# Nanobody substitutions against a bacterial Mur ligase C-terminal domain

## Sequences and site

Target, Mur ligase C-terminal domain-containing protein (Bacteria): MVAAISIALSVGVSLEDALTAAAAAAPVEGRLQRVGEGDDVAVVIDYAHTPDALERALAALIESKRNGAVWVVFGCGGDRDKGKRPEMGRIACRLADRVVVTSDNPRTEKPEQIVEDILRGCEDGSPLVEIDRAAAIAMAVAAAEQGDTVLIAGKGHEDYQEIQGARLPFSDLAHATESLSLRRAA

Starting binder, a nanobody of 121 residues: DVQLQESGGGSVQAGGSLTLSCTASGLISNIIMIGWYRQAPGKERELIATIFARGQIIYKDSVQGRFIITRDNTGDNTKSTVTLQMNRLKPEDTAVYYCNTELRRRRRSTWGQGTRVTVSS

Modelled complex:
Amino acid sequence: MVAAISIALSVGVSLEDALTAAAAAAPVEGRLQRVGEGDDVAVVIDYAHTPDALERALAALIESKRNGAVWVVFGCGGDRDKGKRPEMGRIACRLADRVVVTSDNPRTEKPEQIVEDILRGCEDGSPLVEIDRAAAIAMAVAAAEQGDTVLIAGKGHEDYQEIQGARLPFSDLAHATESLSLRRAA
Amino acid sequence: DVQLQESGGGSVQAGGSLTLSCTASGLISNIIMIGWYRQAPGKERELIATIFARGQIIYKDSVQGRFIITRDNTGDNTKSTVTLQMNRLKPEDTAVYYCNTELRRRRRSTWGQGTRVTVSS
Repeated sequence: MVAAISIALSVGVSLEDALTAAAAAAPVEGRLQRVGEGDDVAVVIDYAHTPDALERALAALIESKRNGAVWVVFGCGGDRDKGKRPEMGRIACRLADRVVVTSDNPRTEKPEQIVEDILRGCEDGSPLVEIDRAAAIAMAVAAAEQGDTVLIAGKGHEDYQEIQGARLPFSDLAHATESLSLRRAA
Repeated sequence: DVQLQESGGGSVQAGGSLTLSCTASGLISNIIMIGWYRQAPGKERELIATIFARGQIIYKDSVQGRFIITRDNTGDNTKSTVTLQMNRLKPEDTAVYYCNTELRRRRRSTWGQGTRVTVSS
């Protein structure tokens, strides 16, 4: 953000225009969207689906937390780069206090195989596995203690899961919102 | 710092019922959730039912409506018992059943030997 603004100013773009462009670009990548308001846990949705993006998102949350644990709920896409899967697992298990591995868009692959690939990167961690993404979100939000932060990574504002050639309705935001509501009632 | 013991397995005909028990002892105040898992022959261990310290319960779809998890926190602060009532059992429920916990500070209890459930058609 700051580097992009500095470059724009050096080529004569006005500060106002540079800030407008950065704000428009920021919602597409690396945006950490807070879900809910006034809850005793922080739930954050992000588009991070690469090792570098996940590391940056987790590092930012770790730096900003007070004394709670950082959870990550994530999966990897099927029919996509398989090589990143162990690295995603390594980063999650190294940086987060709690890890829930779930589905993203399994496409034509078996979700279990994608999870197995992710788990190979988690040397000494003990991730929870829940392939049903809605249940994974519910689990993390229910188990989180006051002051914890839950990162739900990979889909951002995407409103579907792609499973065996079909796009089925699914929203991280909707499920996180419902899970926070259930947590308040408990 | 938390020890778990599973019990209650056995053989039953399809349509029957069994109750499994998981007794947790030690520093049970560190428990944030207790899960029931199962491992069928040749399959990965899967989480099927969870009860959280805050009282919420989550079931896997394959057992929803048939299995009931409950927790009995006795006045003895050193023990907690979690049961899994399994109704309308099917042959595909045949597995070794385990309980395990998530604990504070990124810890999990060790896996026990489990308790075997066999459902005959």

Residues are numbered sequentially along each chain as shown, not by an antibody scheme. Every structure and every outcome below is computed; none has been measured.

Mur ligases help build the precursors of the bacterial cell wall. The site on this domain combines a greasy helical face, with Ala138, Met139, Ala142 and Ala143, and a more polar rim. The rim carries acidic residues (Asp97, Glu130, Asp132, Glu145) and basic ones (Arg98, Arg183), with Trp71 and Leu128 adding hydrophobic surface.

In the starting model, the binder's Phe52 and Ile58 (CDR2) lie on the helical face, along with Leu47 from the framework. Ile32 and Met33 (CDR1) touch Trp71, Glu145, Leu128 and Met139. CDR3 is rich in arginine: Arg104 forms a salt bridge with target Glu145, and Arg106 and Arg108 reach backbone groups of the target. Glu102, also in CDR3, pairs with target Arg98.

## Round 1: R108A

R108A shortens a CDR3 side chain to a methyl group, and computed binding goes up. In the starting design, the Arg108 side chain hydrogen-bonds to the backbone of target Ser126 and rests against that residue. Ala108 has no steady target contact. Elsewhere, the backbone of binder Arg104 gains a hydrogen bond to target Arg98. That gain may offset the loss, but the contacts do not fully explain the result. Ala108 is carried forward.

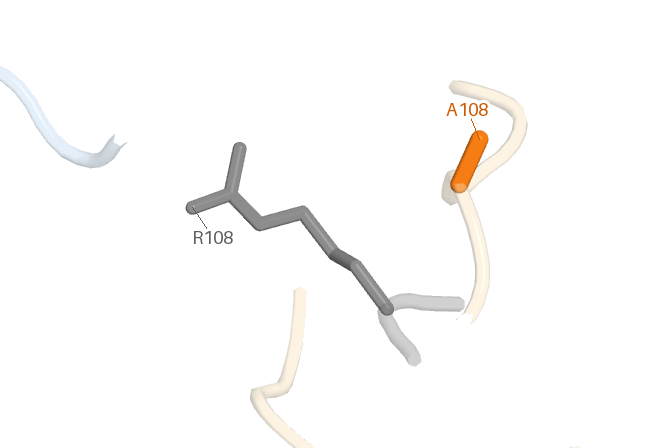
Close-up of R108A, with the old side chain in gray and the new one in orange, the old binder being laid onto the new pose; no target residue is close enough to be drawn in blue. Only one of the repeated predictions is pictured each time, with dashes for its possible hydrogen bonds; the discussion ignores those that don't recur across predictions.

## Round 2: I32L

I32L exchanges one branched aliphatic side chain for another in CDR1; computed binding goes up. Ile32 sits against target Trp71, while Leu32 touches both Trp71 and Glu145. Binder Gln56 also gains contact with target Ala186. The likely benefit is the slightly broader hydrophobic contact of leucine. Leu32 joins the running best.

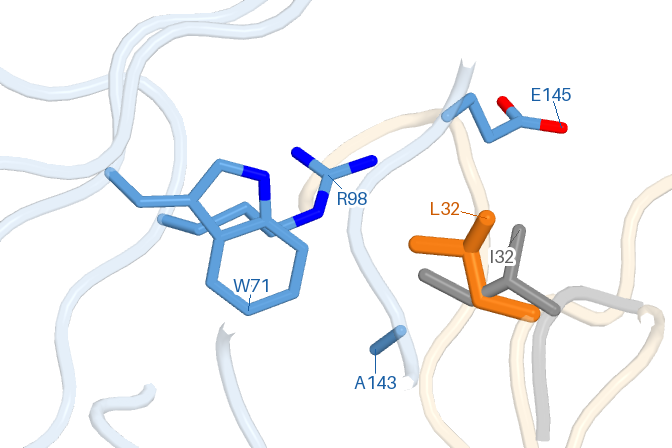
Close-up of I32L beside target residues Trp71, Arg98, Ala143 and Glu145.

## Round 3: I34M + E102L

I34M in CDR1 and E102L in CDR3 are made together, and computed binding goes up by a large margin. Residue 34 has no steady target contact before or after. Glu102 forms a salt bridge with target Arg98 and touches Leu128; Leu102 gives up the charge pair but still lies against Arg98. Nearby, the backbone of binder Arg106 gains a hydrogen bond to Arg98, and the Arg107 side chain gains one to the backbone of target Cys93. These new CDR3 contacts may outweigh the lost salt bridge, though the pair does not show how much each substitution contributes. Both are kept.

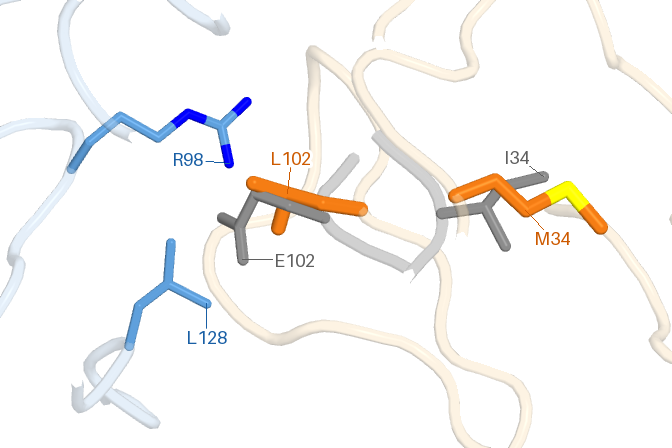
Close-up of E102L and I34M, with target residues Arg98 and Leu128.

## Round 4: I58L + S109L

I58L in CDR2 and S109L in CDR3 arrive as a pair, with computed binding going up again. Ile58 touches target Ala138, whereas Leu58 lies against Ala135 and Met139. Ser109 has no steady contact; Leu109 meets target Leu128. Binder Arg54 also gains a salt bridge with target Asp40, and the Arg107 side chain now hydrogen-bonds to the backbone of Asp97 while losing its packing against Cys93. Added hydrophobic contact at both positions is a plausible reason, but their shares cannot be separated. Both leucines enter the running best.

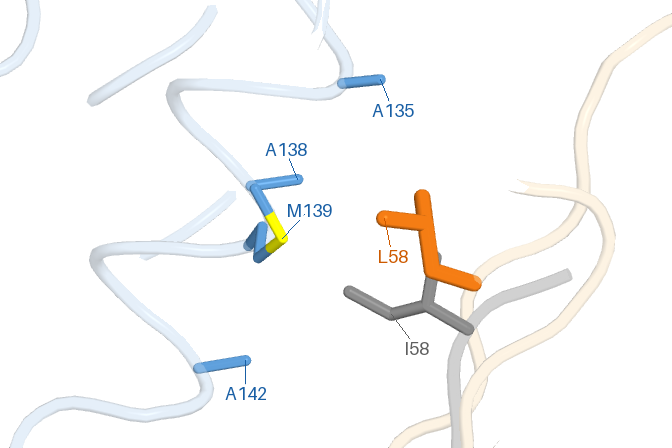
Close-up of I58L on the helical face, with target residues Ala135, Ala138, Met139 and Ala142.

## Round 5: L109W

L109W puts a large aromatic ring near the end of CDR3, and computed binding goes down. Leu109 sits against target Leu128. Trp109 instead reaches Ala142, Leu182 and Ala186, and its side chain hydrogen-bonds to the backbone of Leu182. The local contacts look richer, but the whole predicted pose differs, perhaps because the bulky ring does not fit the earlier arrangement. Leu109 stays.

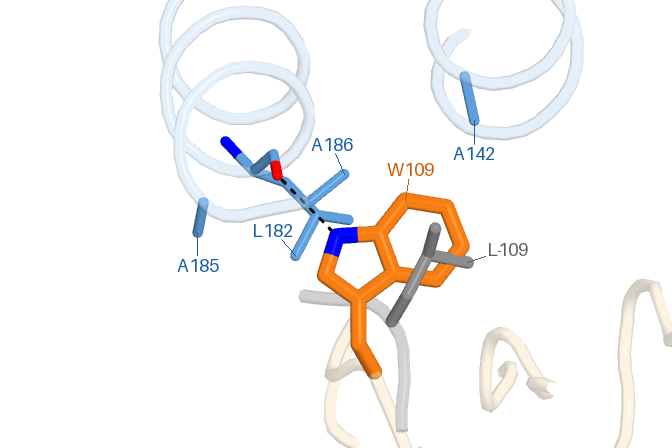
Close-up of L109W with target residues Ala142, Leu182, Ala185 and Ala186, the old binder being laid onto the new pose.

## Round 6: L58W

With L58W, a CDR2 leucine becomes tryptophan and computed binding goes down sharply. Leu58 contacts target Ala135 and Met139; Trp58 keeps only Ala135. Binder Arg107 also loses its packing against target Ser126. The ring is probably too large for this part of the helical face. The running best keeps Leu58.

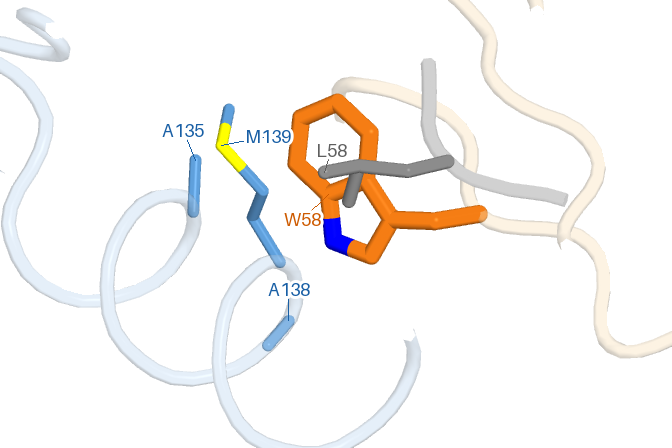
Close-up of L58W, with target residues Ala135, Ala138 and Met139.

## Round 7: R54Q + R104T

R54Q in CDR2 and R104T in CDR3 remove two positive charges, and computed binding goes down. Arg54 forms a salt bridge with target Asp40, and its side chain hydrogen-bonds to the backbone of Arg183, despite the like charge there. Gln54 bonds instead to the backbone of Val129. Arg104 pairs with target Glu145 and makes a backbone hydrogen bond to Arg98; Thr104 makes only slight contact with Asp132 and Ala135. The predicted pose shifts too. Losing both salt bridges is a likely cause, with the blame unassigned between the two. Neither substitution is retained.

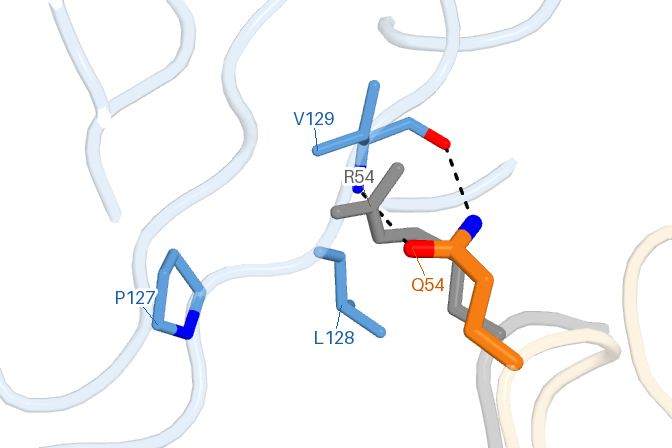
Close-up of R54Q with target residues Pro127, Leu128 and Val129, the old binder being laid onto the new pose.

## Round 8: R54L

R54L tests position 54 alone, and computed binding goes down sharply. The salt bridge with target Asp40 and the hydrogen bond to the backbone of Arg183 both disappear; Leu54 rests against Val129 in a different predicted pose. An uncharged, nonpolar side chain cannot replace either polar contact, which probably accounts for much of the drop. Arg54 remains.

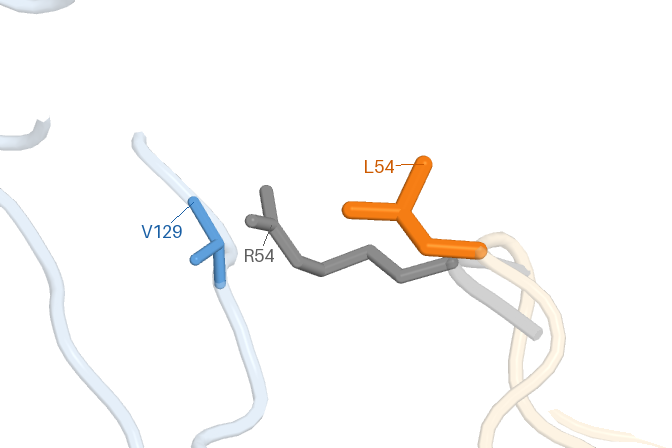
Close-up of R54L with target residue Val129, the old binder being laid onto the new pose.

## Round 9: Q56E + L102G

Q56E in CDR2 and L102G in CDR3 are combined, and computed binding falls far below the running best. Gln56 touches target Ala142 and Ala186, and Leu102 touches Arg98 and Leu128. For the variant, the model gives no placement reliable enough to read contacts from. Glycine has no side chain to replace leucine's hydrophobic contact, a probable factor, but the effect of Glu56 is not isolated. Both changes are dropped.

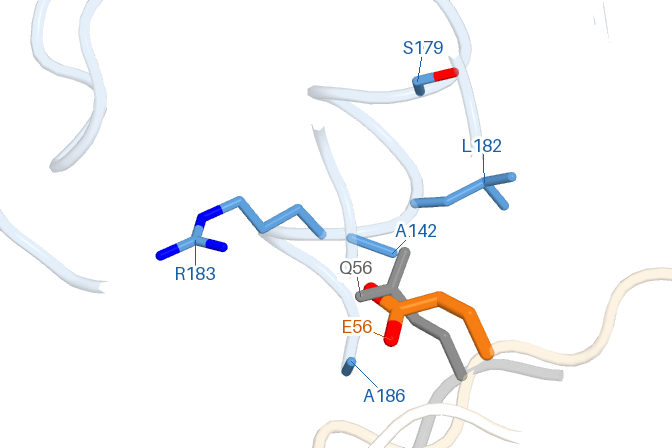
Close-up of Q56E, with target residues Ala142, Ser179, Leu182, Arg183 and Ala186.

## Round 10: L58F

L58F places a smaller aromatic ring than tryptophan at position 58; even so, computed binding goes down sharply. Phe58 keeps the contact with target Ala135 but loses Met139, and binder Arg107 again loses Ser126. As with Trp58, a flat ring seems to suit this spot less well than a compact aliphatic chain. Leu58 stays in place.

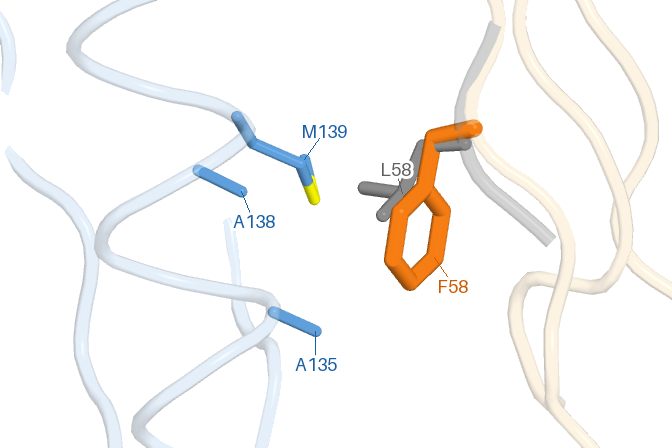
Close-up of L58F, with target residues Ala135, Ala138 and Met139.

## Round 11: F52I

F52I trims an aromatic side chain in the middle of CDR2, and computed binding goes down. Phe52 spans target Met139, Ala142 and Ala143; Ile52 retains the two alanines but not Met139. Binder Leu32 gains contacts with Trp71 and Ala143, yet Arg54 loses its salt bridge with Asp40 and its hydrogen bond to the backbone of Arg183. The smaller side chain probably covers too little of the helical face. Phe52 is retained.

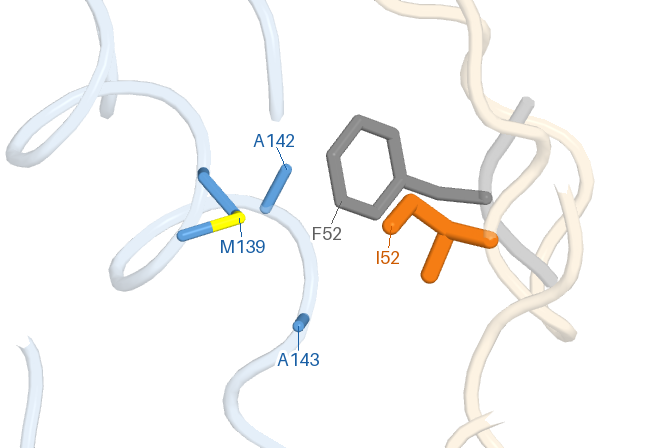
Close-up of F52I, with target residues Met139, Ala142 and Ala143.

## Round 12: L102R

L102R brings a positive charge to position 102 in CDR3, and computed binding goes down sharply. Leu102 lies against target Arg98 and Leu128. Arg102 has no reliably predicted placement, so its contacts cannot be described. Repulsion from the like charge of Arg98 is a reasonable suspicion. The running best is unchanged.

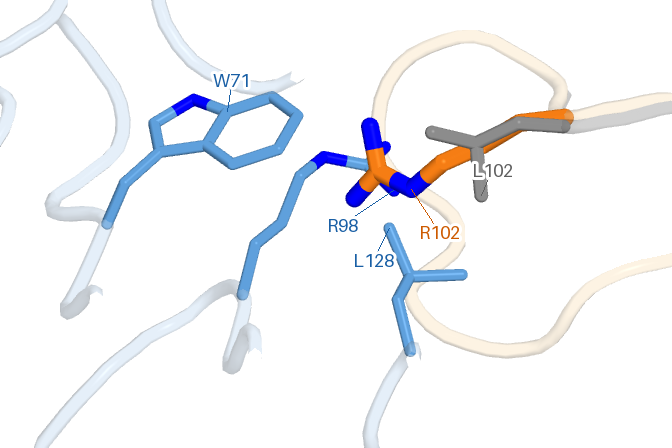
Close-up of L102R with target residues Trp71, Arg98 and Leu128, the variant being laid onto the earlier design's pose.

## Round 13: R106S

R106S replaces a long, charged CDR3 side chain with a short polar one; computed binding goes down sharply. The listed contact of Arg106 is a hydrogen bond from its backbone to target Arg98, not one from its side chain. Ser106 has only a marginal contact with Leu182, in a different predicted pose. The contacts therefore do not show why the side chain matters. Arg106 stays.

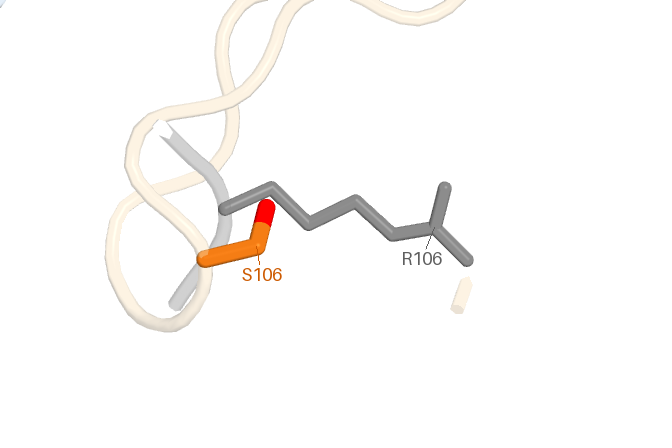
Close-up of R106S, the old binder being laid onto the new pose; no target residue is close enough to be drawn.

## Round 14: L32F

L32F introduces an aromatic ring in CDR1, and computed binding goes down sharply. Leu32 rests against target Glu145, but the model does not settle on a dependable position for Phe32. The greater bulk may be poorly accommodated here, though no contacts are available to confirm it. Leu32 is kept.

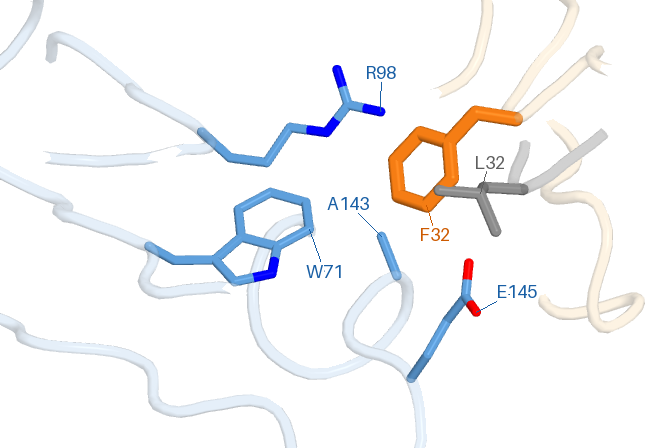
Close-up of L32F, with target residues Trp71, Arg98, Ala143 and Glu145.

## Round 15: R105E + L109M

R105E and L109M both alter CDR3, and computed binding goes down by a large margin. Arg105 makes only a faint contact with target Arg98, and Glu105 makes no steady one. Leu109 meets target Leu128, whereas Met109 moves to Ala142 as the predicted pose changes. Losing the Leu128 contact may contribute, but the two substitutions are not separated. Neither is adopted.

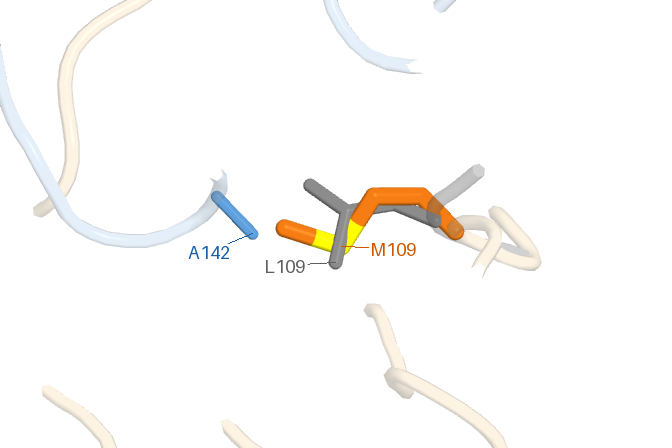
Close-up of L109M with target residue Ala142, the old binder being laid onto the new pose.

## Round 16: L58R + R104W

L58R in CDR2 and R104W in CDR3 are tried together, and computed binding drops a long way. Leu58 contacts target Ala135 and Met139; Arg104 pairs with Glu145 and bonds through its backbone to Arg98. Neither replacement is placed dependably. A charge on the greasy helix and the loss of one beside Glu145 are both plausible faults, with no way to apportion them. The earlier residues remain.

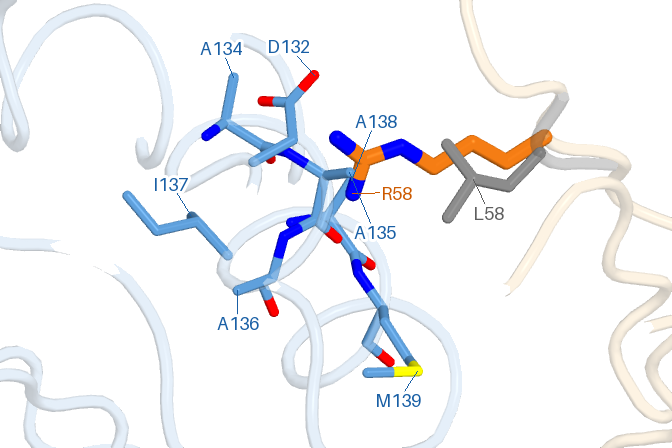
Close-up of L58R with target residues Asp132, Ala134, Ala135, Ala136, Ile137, Ala138 and Met139, the variant being laid onto the earlier design's pose.

## Round 17: F52D

F52D sets an acidic side chain where Phe52 covers target Met139, Ala142 and Ala143, and computed binding goes down sharply. The model offers no trustworthy placement for Asp52. A small charged group is probably a poor substitute for an aromatic ring on this nonpolar surface. Phe52 stays.

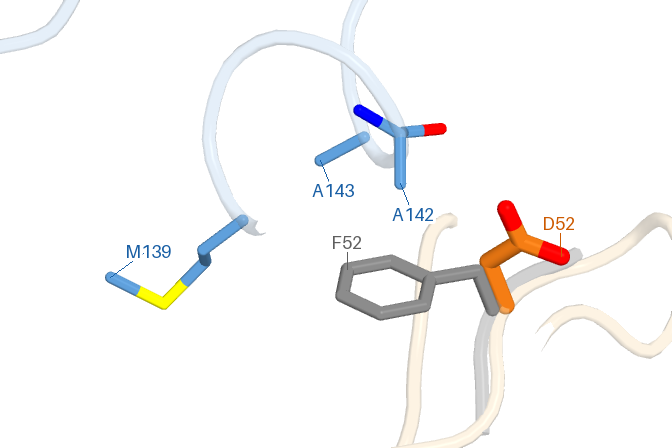
Close-up of F52D with target residues Met139, Ala142 and Ala143, the variant being laid onto the earlier design's pose.

## The overall best design

The overall best is the design reached in round 4, carrying I32L, I34M, I58L, E102L, R108A and S109L. Its computed binding is far above that of the starting design, and its interface is predicted with confidence.

Final binder: DVQLQESGGGSVQAGGSLTLSCTASGLISNILMMGWYRQAPGKERELIATIFARGQILYKDSVQGRFIITRDNTGDNTKSTVTLQMNRLKPEDTAVYYCNTLLRRRRALTWGQGTRVTVSS

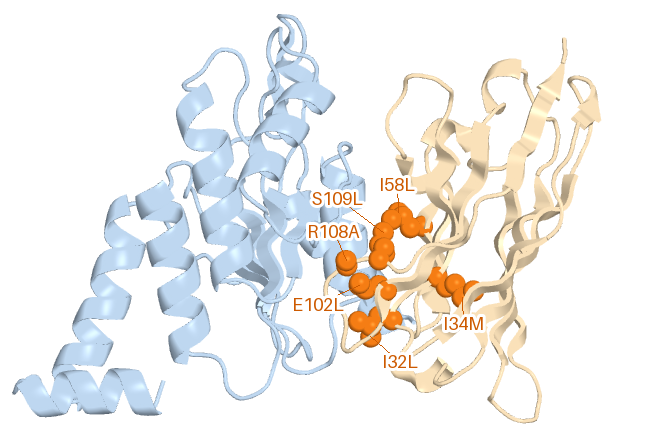
The whole final complex, with the target in pale blue, the binder in pale orange and the side chains that differ from the start shown as orange spheres.

## What this target wants from a binder

On the helical face, the predictions favor Phe52 against Met139, Ala142 and Ala143, and Leu58 against Ala135 and Met139. Isoleucine or aspartate at 52 lowers computed binding, as do tryptophan and phenylalanine at 58. Arginine at 58 also fails, but only alongside R104W.

At the rim, leucine is the best residue tried at 32, 102 and 109. Phenylalanine at 32, arginine at 102 and tryptophan at 109 each do worse alone. The gains on introducing Leu102 and Leu109 came in pairs, so their individual sizes remain unknown.

The predictions also favor positive charge where the target offers acids. Arg54 faces Asp40, and leucine there is costly. Arg104 faces Glu145, but it was replaced only in combination, so its own weight is uncertain. Arg106 matters for reasons the contacts leave open, and Arg107, which reaches Asp124 and several backbone groups, was never varied. More arginine is not always better: Ala108 outperforms Arg108.

Overall, the predictions favor compact aliphatic side chains around a single aromatic anchor at 52, with arginines kept opposite acidic residues. They advise against bulky rings at 32, 58 and 109, and against charge at 52 or a positive charge at 102.